# Minibinder substitutions against an Rrf2 family regulator

The target was an Rrf2 family transcriptional regulator from Candidatus Glassbacteria.

Target sequence: MLSQTGQYALRAMGRLAAWSEDGKYHLARSISRELGIPQQYLSKVLHALARKGLLDSQRGRQGGFRLSRPAGEISLHEVLDPLEDLSRFEECLLGGIVCSDSRSCVIHDKWGELREKYVSFLKNTKLNQLVISR

Starting binder: GPPFYDVPFEKMSDEELFRRYERMDREMERLVRNFLREARRRGLGRNPREMREAFEEWLDDHEDDLAARFGNEGLDEIRENMLDMLDELLEELQ

Predicted starting complex, target first:
């Protein structure tokens, strides 16, 4: 359901939430090493999140990224919205195939119910609820 | 094909994104190390502040080359990342 980019964004934000107690900035390089992904990939993700107001960014050796608000105030939906096409869950389960009249109507309705629960989960789950083990 | 930062995330597969950004990381590091080697030959290795200022001028002089390699839409981020690499390498070399 989530792209690699979305998954890494949630993991990065979860790491920043876990590290947020001291108010310090954390370098993209430090986060990328923790997650095992290329630094420039993560840097593009983090800057996109900062553009949306989810992160503060600062240049320099003592700079990097930090949460702009407490982790309990940031939903998973807010993190994913700039990075995922969440509207694509309005499509048929079979990868964007438009439902036919005969068979897909039942699947379409049940899939719609699951999509609504999924989106609701994202909107109601906050970053401080993520459990990030080492 | 279009440079790394100019392609939106959703236009590439997850595997393609990972590989392209790995290449971008390596290429950026190579450029920064090459700059440091040349700058030290010219006598700038004693003063980190002067080295950083020289690199900022280098970034300005090479803006078109960096845009062609890495993308126009991310130039400010590219500059920040290359400056961070320079600072880290200066600490390793001191």
């Amino acid at each position: 359901m989530l792209s690699q980019t979305g998954q890494y964004a949630l993991r990065a934000m979860g790491r920043l939430a876990a590290w947020s107690e001291d108010g310090k900035y954390h370098l993209a390089r430090s986060i990328s090493r923790e997650l095992g992904i290329p630094q420039q990939y993560l840097s593009k993700v983090l800057h996109a999140l900062a553009r949306k107001g989810l992160l503060d960014s600062q240049r320099g050796r003592q700079g990097g990224f930090r949460l702009s608000r407490p982790a309990g105030e940031i939903s998973l939906h807010e993190v994913l919205d700039p990075l995922e096409d969440l509207s694509r869950f309005e499509e048929c389960l079979l990868g964007g195939i438009v439902c036919s009249d005969s068979r897909s109507c039942v699947i379409h309705d049940k899939w719609g119910e699951l999509r609504e629960k999924y989106v609701s989960f994202l909107k109601n789950t906050k970053l401080n609820q993520l459990v990030i083990s080492r | 094909g279009p440079p790394f930062y100019d392609v939106p995330f959703e236009k590439m597969s997850d595997e393609e994104l990972f590989r392209r950004y790995e290449r971008m990381d390596r290429e950026m590091e190579r450029l920064v190390r090459n700059f440091l080697r040349e700058a030290r030959r010219r006598g700038l290795g004693r003063n980190p502040r002067e080295m950083r200022e020289a690199f900022e001028e280098w970034l300005d002089d090479h803006e078109d080359d960096l845009a062609a390699r890495f993308g126009n839409e991310g130039l400010d981020e590219i500059r920040e990342n290359m400056l961070d690499m320079l600072d880290e390498l200066l600490e390793e070399l001191q």

Nothing was measured in a lab, so every structure and outcome below is a computed prediction.

## The binder's N-terminal loop and first helix

Mutant 1 carried D14Y and D25K, both in binder helix 1. The starting binder had no reliable placement on the target, so neither aspartate had known contacts. The mutant was predicted to be a worse binder than this parent sequence. It could not be placed either, leaving no structural explanation, and was dropped.

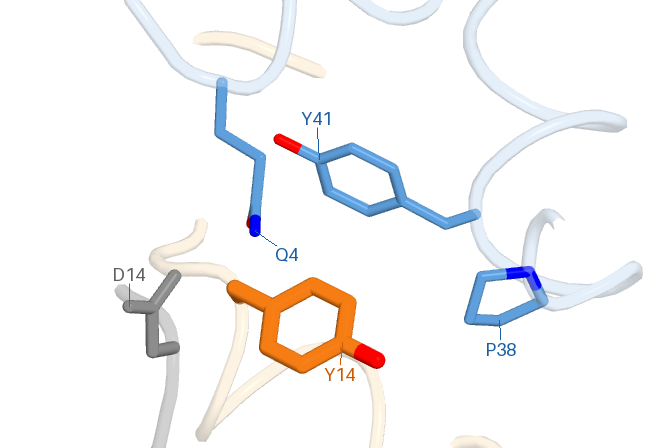
D14Y near target Q4, P38 and Y41, with the old binder laid onto the new pose, the old side chain gray, the new one orange and target residues blue. Throughout, dashed lines are the polar contacts of just the one model drawn; the text counts only contacts that most of the models share.

Mutant 2 combined F9L in the N-terminal loop with R49D in helix 2, again at positions without known contacts. When the pair was modeled, the complex was stabilized. L9 packed against target Y41, K44 and V45, and D49 formed a salt bridge with target R61. Leucine may fit that patch better than a rigid ring, and the charge reversal plausibly turned repulsion into attraction, though neither was tested alone. This became the parent sequence.

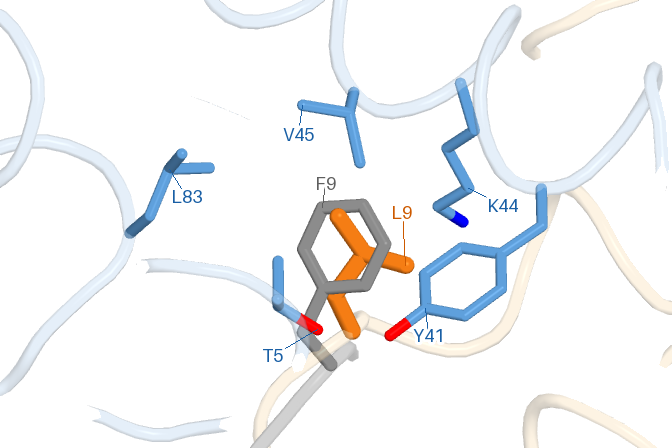
F9L with target T5, Y41, K44, V45 and L83.

Mutant 3 paired D14Y with E77S. Binder D14 had packed and hydrogen-bonded with target Q4, while E77, in helix 3, had lain against target H47 and formed a salt bridge with R51. There was reason to expect weaker binding. The mutant had no dependable pose and was discarded. Tyrosine may have been too bulky beside Q4, and serine could not supply the charge.

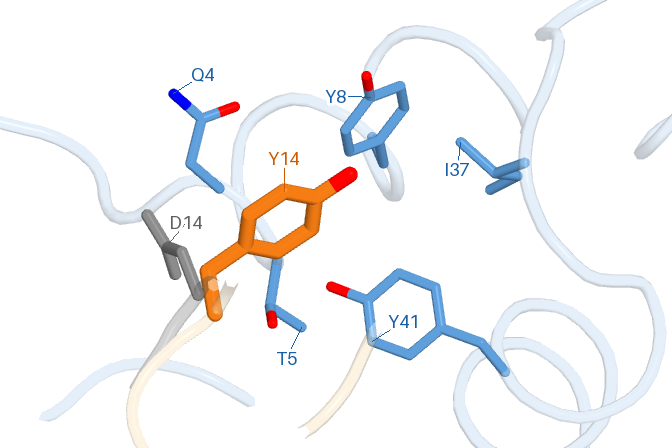
D14Y with target Q4, T5, Y8, I37 and Y41.

## The binder's third helix and its neighbors at the interface

Mutant 4 carried M85E and E88D. Binder M85 had only grazed target R29, Q39 and Q40, while E88 had formed salt bridges with R29 and R33. The mutant was predicted to bind about as well as the parent sequence, which was retained. D88 kept both bridges, E85 brushed R29 and Q39, and binder F18 gained contact with target Q4. A shorter acid apparently sufficed, and the extra charge brought no evident benefit.

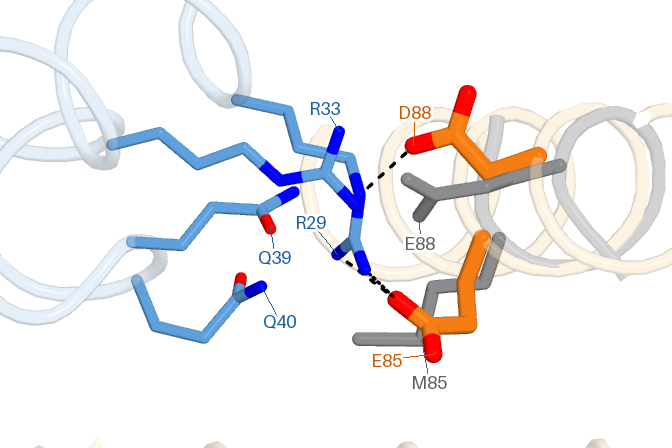
E88D and M85E with target R29, R33, Q39 and Q40.

Mutant 5 combined L9I with E88N, replacing the binder leucine against target Y41, K44 and V45 and the acid beside R29 and R33. In the model, the complex was destabilized. Its pose became uncertain, and the mutant was dropped. Isoleucine branches closer to the backbone and may have fitted poorly, though the effect of neutralizing E88 could not be separated.

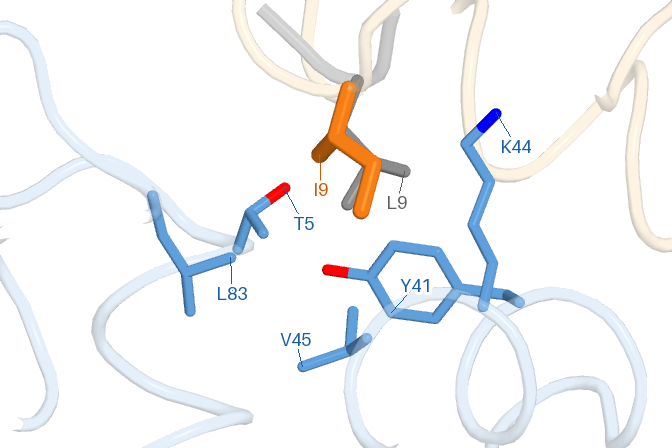
L9I with target T5, Y41, K44, V45 and L83.

Mutant 6 carried L17M and E80P. Binder L17 had rested on target Y41, and E80 on target R59. Binding was expected to weaken. No reliable pose emerged, and neither substitution was kept. Proline may have disturbed helix 3, or flexible methionine may have packed less snugly on the tyrosine.

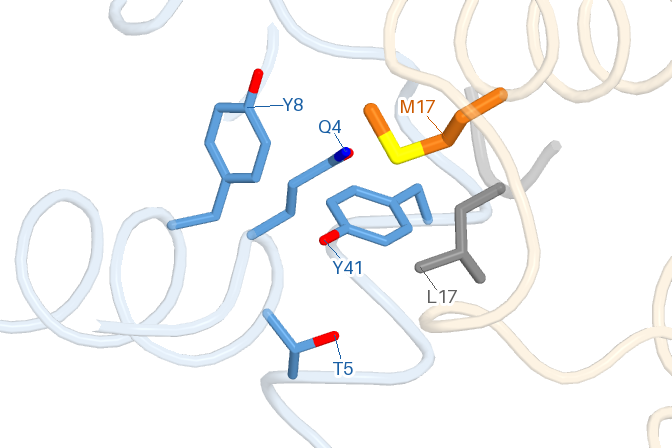
L17M with target Q4, T5, Y8 and Y41.

Mutant 7 paired D25T with E77N. Binder D25 had packed on target P38 and Q39 and hydrogen-bonded to the backbone of Q39 and Q40, while E77 had engaged target H47 and R51. The mutant was predicted to be a far worse binder than the parent sequence. It could not be placed with confidence and was discarded. A carboxylate suits both backbone NH groups and arginine, so two polar anchors were probably lost together.

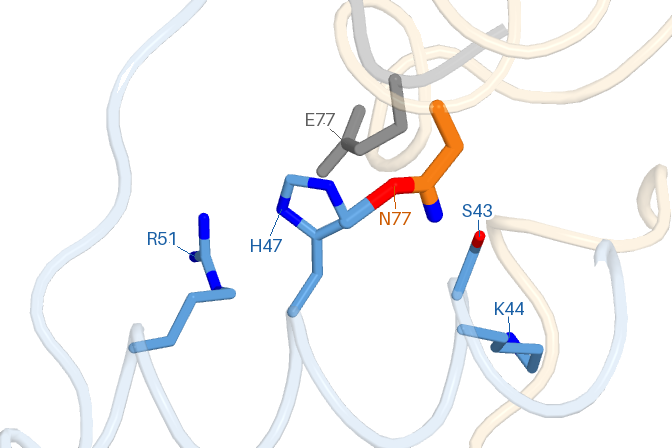
E77N with target S43, K44, H47 and R51.

Mutant 8 introduced D76P and E88P into helix 3, where the two acids had formed salt bridges with target R59 and with R29 and R33, respectively. The modeled complex was essentially unaffected, and the parent sequence stayed. The prolines made only faint contact with R59 and R29. Binder E80 left R59 to hydrogen-bond with target H47, the backbone of binder N81 bonded to target Q39, and binder E22 left target P38. The lost bridges seemed dispensable, or were offset by the new bonds.

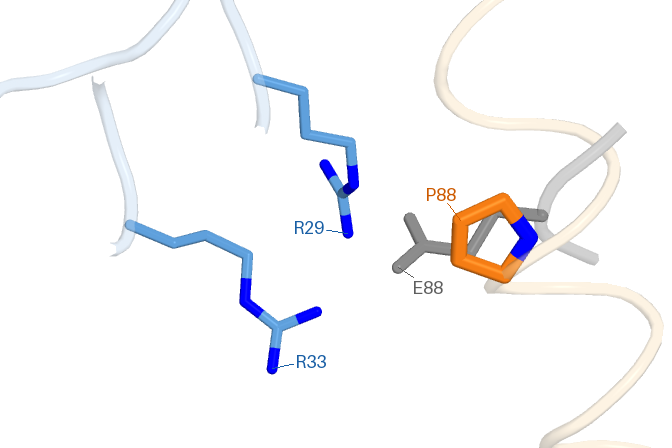
E88P with target R29 and R33.

## Around target P38, Q40 and Y41

Mutant 9 carried Y21F and E80K. Binder Y21 had packed against target P38, Q40 and Y41, and E80 against R59. There was reason to expect much weaker binding. The pose was no longer trustworthy, and the mutant was dropped. Lysine beside an arginine probably introduced repulsion, and losing the tyrosine hydroxyl may also have mattered.

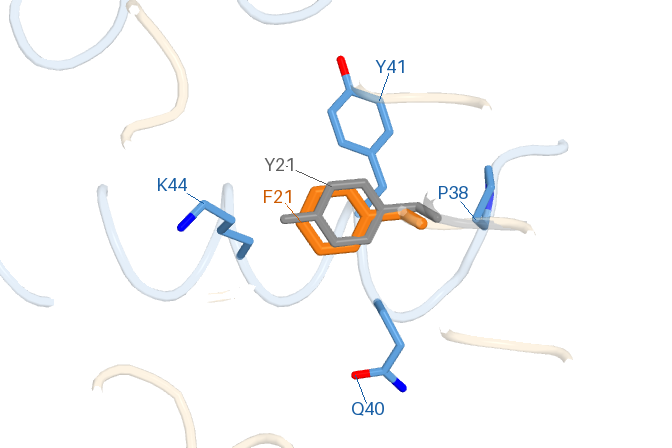
Y21F with target P38, Q40, Y41 and K44.

Mutant 10 paired Y21F with N81E. Binder N81 had packed on target Q40 and hydrogen-bonded to Q40 and S43. The prediction was for a worse binder than the parent sequence. This mutant also lacked a firm pose and was set aside. The longer glutamate may have crowded Q40, although Y21F could equally have been responsible.

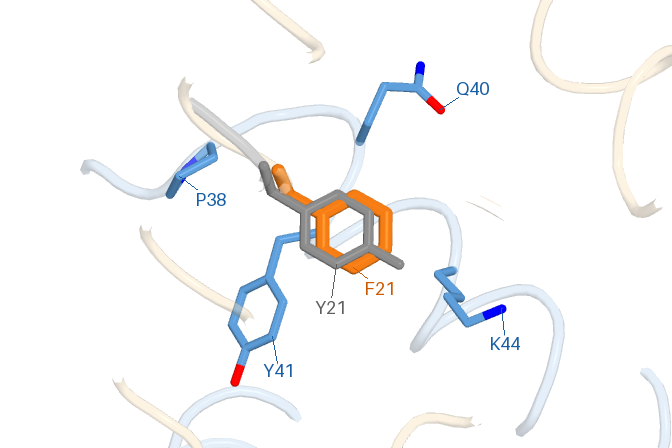
Y21F beside target P38, Q40, Y41 and K44.

Mutant 11 combined Y21F with E77L, replacing the binder's partner for target H47 and R51. When these were modeled, the complex was destabilized. No clear pose remained, and the pair was discarded. Leucine cannot form a salt bridge, but Y21F had now fared poorly in three pairings. That suggested a role for the hydroxyl, although no hydrogen bond from it to the target had appeared.

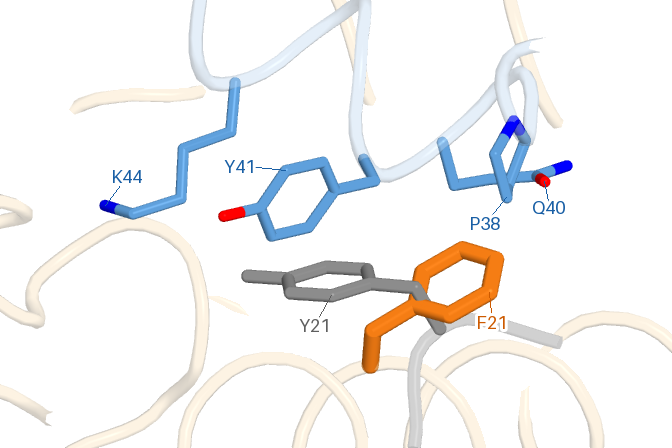
Y21F and the target residues P38, Q40, Y41 and K44.

## Target R51 and R61

Mutant 12 carried R52Y and E77Q. Binder R52, in helix 2, had lain against target R61 despite their like charges, and E77 had paired with target R51. Binding was expected to be weaker. The mutant had no reliable placement and was not kept. Glutamine preserves glutamate's shape without its charge, so the lost salt bridge may have outweighed any relief of repulsion, or tyrosine may itself have fitted badly.

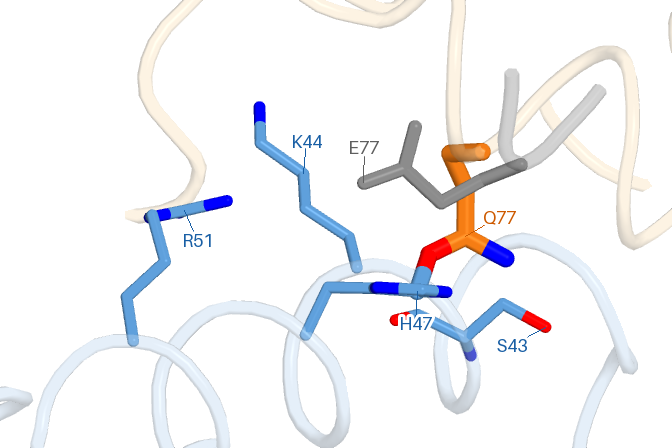
E77Q with target S43, K44, H47 and R51.

## Target Q4 and the stretch from I37 to V45

Mutant 13 paired L9I with F18M. Binder L9 had packed on target Y41, K44 and V45, and F18 on I37 and P38. The mutant was predicted to bind less well than the parent sequence. Its pose was uncertain, and it was dropped. A second setback with L9I suggested that shape mattered at position 9, though methionine may have contributed.

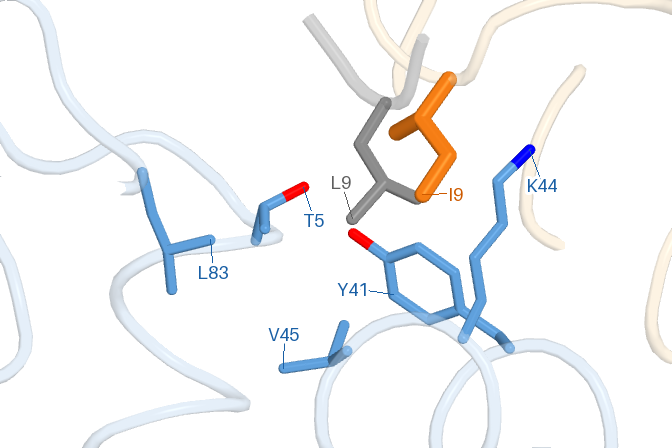
L9I beside target T5, Y41, K44, V45 and L83.

Mutant 14 carried E80W and N81H, at adjacent binder positions that had touched target R59 and target Q40 and S43, respectively. In the model, the complex was strongly destabilized. No convincing pose was found, and the mutant was discarded. Two bulky rings may have held helix 3 away from the target.

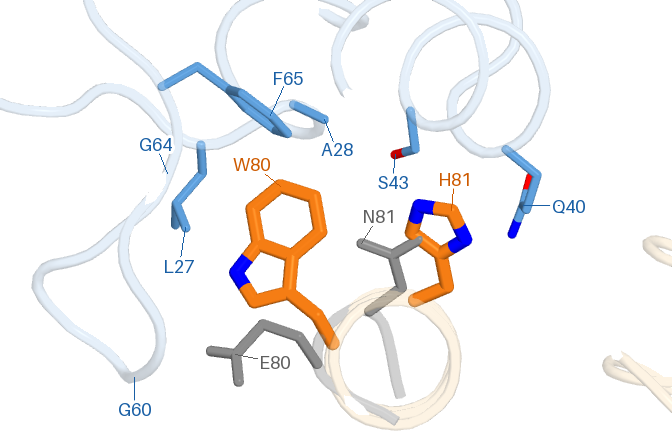
E80W and N81H with target L27, A28, Q40, S43, G60, G64 and F65.

Mutant 15 combined F18D with N81G. Binder F18 had rested on target I37 and P38, and N81 had hydrogen-bonded to target Q40 and S43. There was reason to expect much stronger binding. The pose shifted, with D18 hydrogen-bonding to target Q4 and G81 just brushing Q39 and Q40. Binder F4 gained packing on target Q40 and K44 and a backbone hydrogen bond to K44. Binder L9 left target Y41, E22 left target P38, and D14 lost its backbone bond to target Q4. Smaller residues may have let the binder settle differently, but neither substitution could be credited alone. This became the parent sequence.

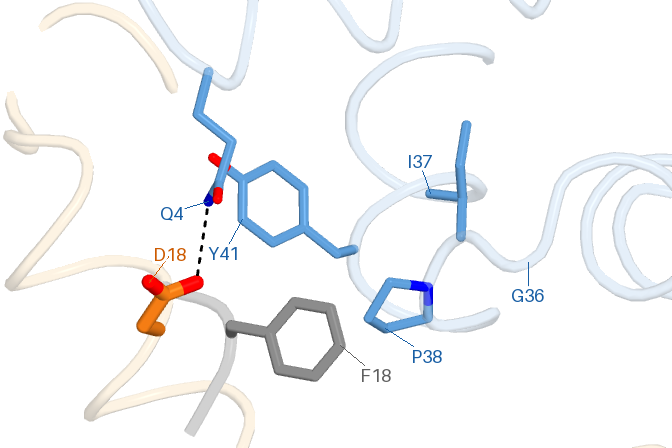
F18D with target Q4, G36, I37, P38 and Y41.

Mutant 16 carried F4N and D14L. Binder F4 had engaged target Q40 and K44, while D14 had packed on target S3 and Q4 and bonded to the Q4 backbone. The mutant was predicted to be a far worse binder than the parent sequence. It lost any dependable pose and was dropped. Leucine probably suited the polar site poorly, with the share of F4N unknown.

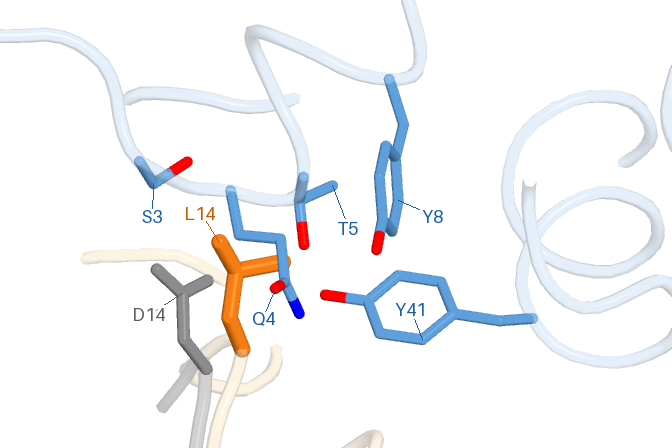
D14L with target S3, Q4, T5, Y8 and Y41, the variant laid onto the earlier design's pose.

Mutant 17 paired F4V with D18N, replacing the binder ring against target Q40 and K44 and the acid bonded to target Q4. When the pair was modeled, the complex was stabilized. N18 kept the Q4 hydrogen bond, so charge seemed unnecessary there, and V4 only skimmed K44. The pose shifted again. Binder Y5 exchanged hydrogen bonds to target Q40 and contact with S43 for packing on Q40 and a bond to the K44 backbone, while binder L9 regained target Y41. The smaller valine may have let the loop reseat, though its effect was not isolated. This became the parent sequence.

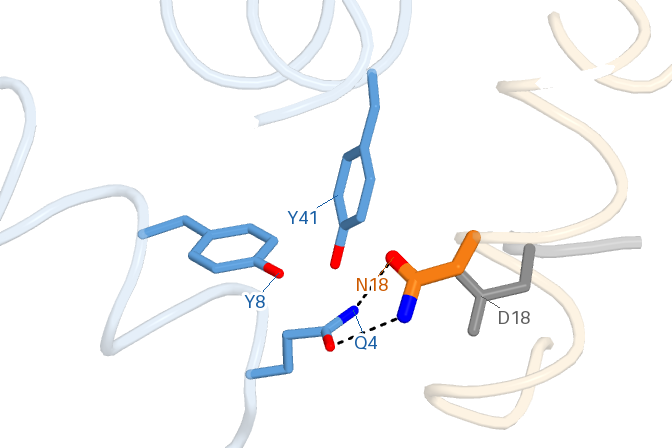
D18N with target Q4, Y8 and Y41.

Mutant 18 carried D14F and D76V. Binder D14 had packed on target Q4, while D76 had scarcely reached target R59. Binding was expected to be much weaker, and the mutant was discarded. F14 and V76 made only slight contact with those residues. Binder N18 gained a hydrogen bond to target Y8, but binder Y5 lost its bond to the target K44 backbone. These modest changes did not fully explain the drop, although every larger, more hydrophobic replacement for D14 had accompanied a setback.

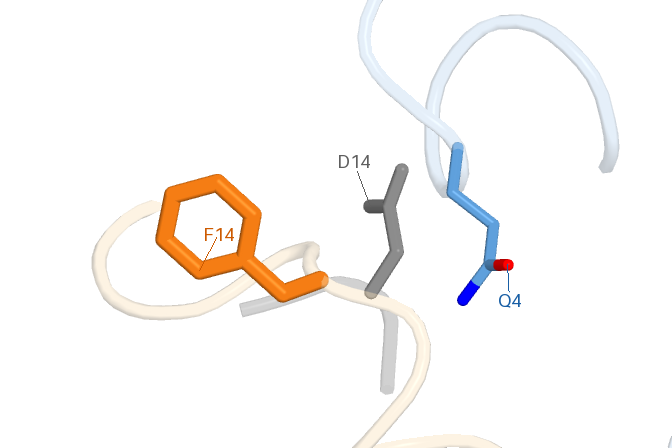
D14F with target Q4.

Mutant 19 combined Y21N with M85F. Binder Y21 had packed on target P38, Q40 and Y41, and M85 on target R29. The mutant was predicted to bind far worse than the parent sequence. It had no reliable pose and was not kept. Asparagine probably could not replace the ring's broad packing surface, and phenylalanine may have crowded R29.

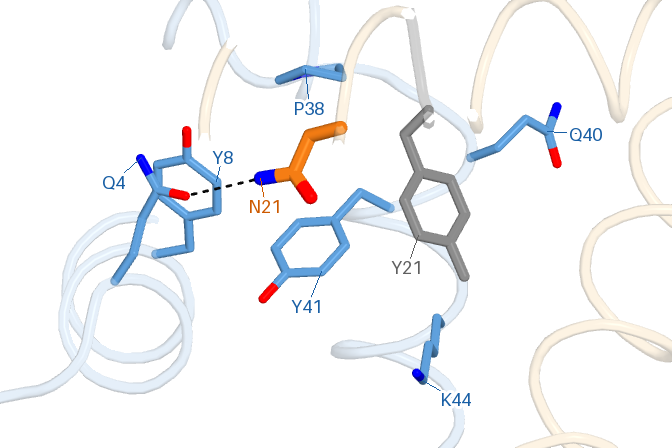
Y21N with target Q4, Y8, P38, Q40, Y41 and K44.

## The interface as a whole

Mutant 17 was the best design overall, carrying F4V, F9L, F18N, R49D and N81G relative to the start. It had a confidently modeled interface and was predicted to bind far better than the starting binder.

Final binder: GPPVYDVPLEKMSDEELNRRYERMDREMERLVRNFLREARRRGLGRNPDEMREAFEEWLDDHEDDLAARFGNEGLDEIREGMLDMLDELLEELQ

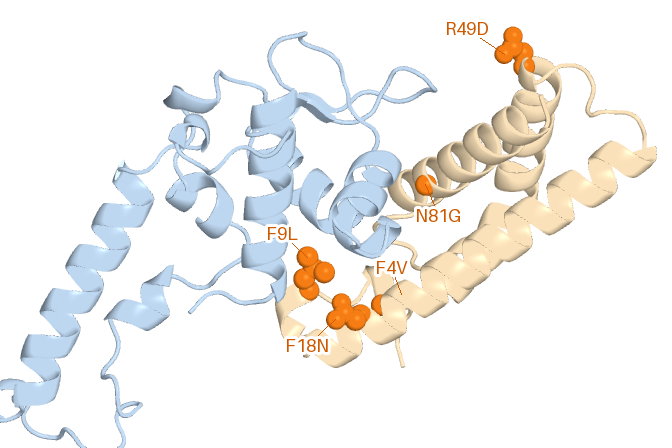
The whole final complex, with the target pale blue, the binder pale orange and side chains that differ from the start as orange spheres.

Because substitutions came in pairs, preferences at single positions remain inferences. The predictions favored a binder that covered the target's P38 to K44 stretch with aromatic and aliphatic side chains. Binder Y21 lay on target P38, Q40 and Y41, supported by L9 and L17 on Y41 and by M24 and M28 on Q40. Binder D25 bonded to the backbone of target Q39 and Q40, while Y5 and the backbone of V7 held target K44.

Around that center, the predictions favored small polar residues at binder positions 14 and 18 beside target Q4, and glycine at 81, whose backbone bonded to target Q39. They also favored acids facing the target's basic residues: binder D49 at R61, E77 at R51 and E80 at H47. The salt bridges from binder E88 to target R29 and R33 appeared more negotiable.

The changes to avoid, on these predictions, were bulky hydrophobic residues at binder position 14, isoleucine at 9, larger side chains at 81, loss of the acids at 25, 77 or 80, and replacement of Y21, even by phenylalanine.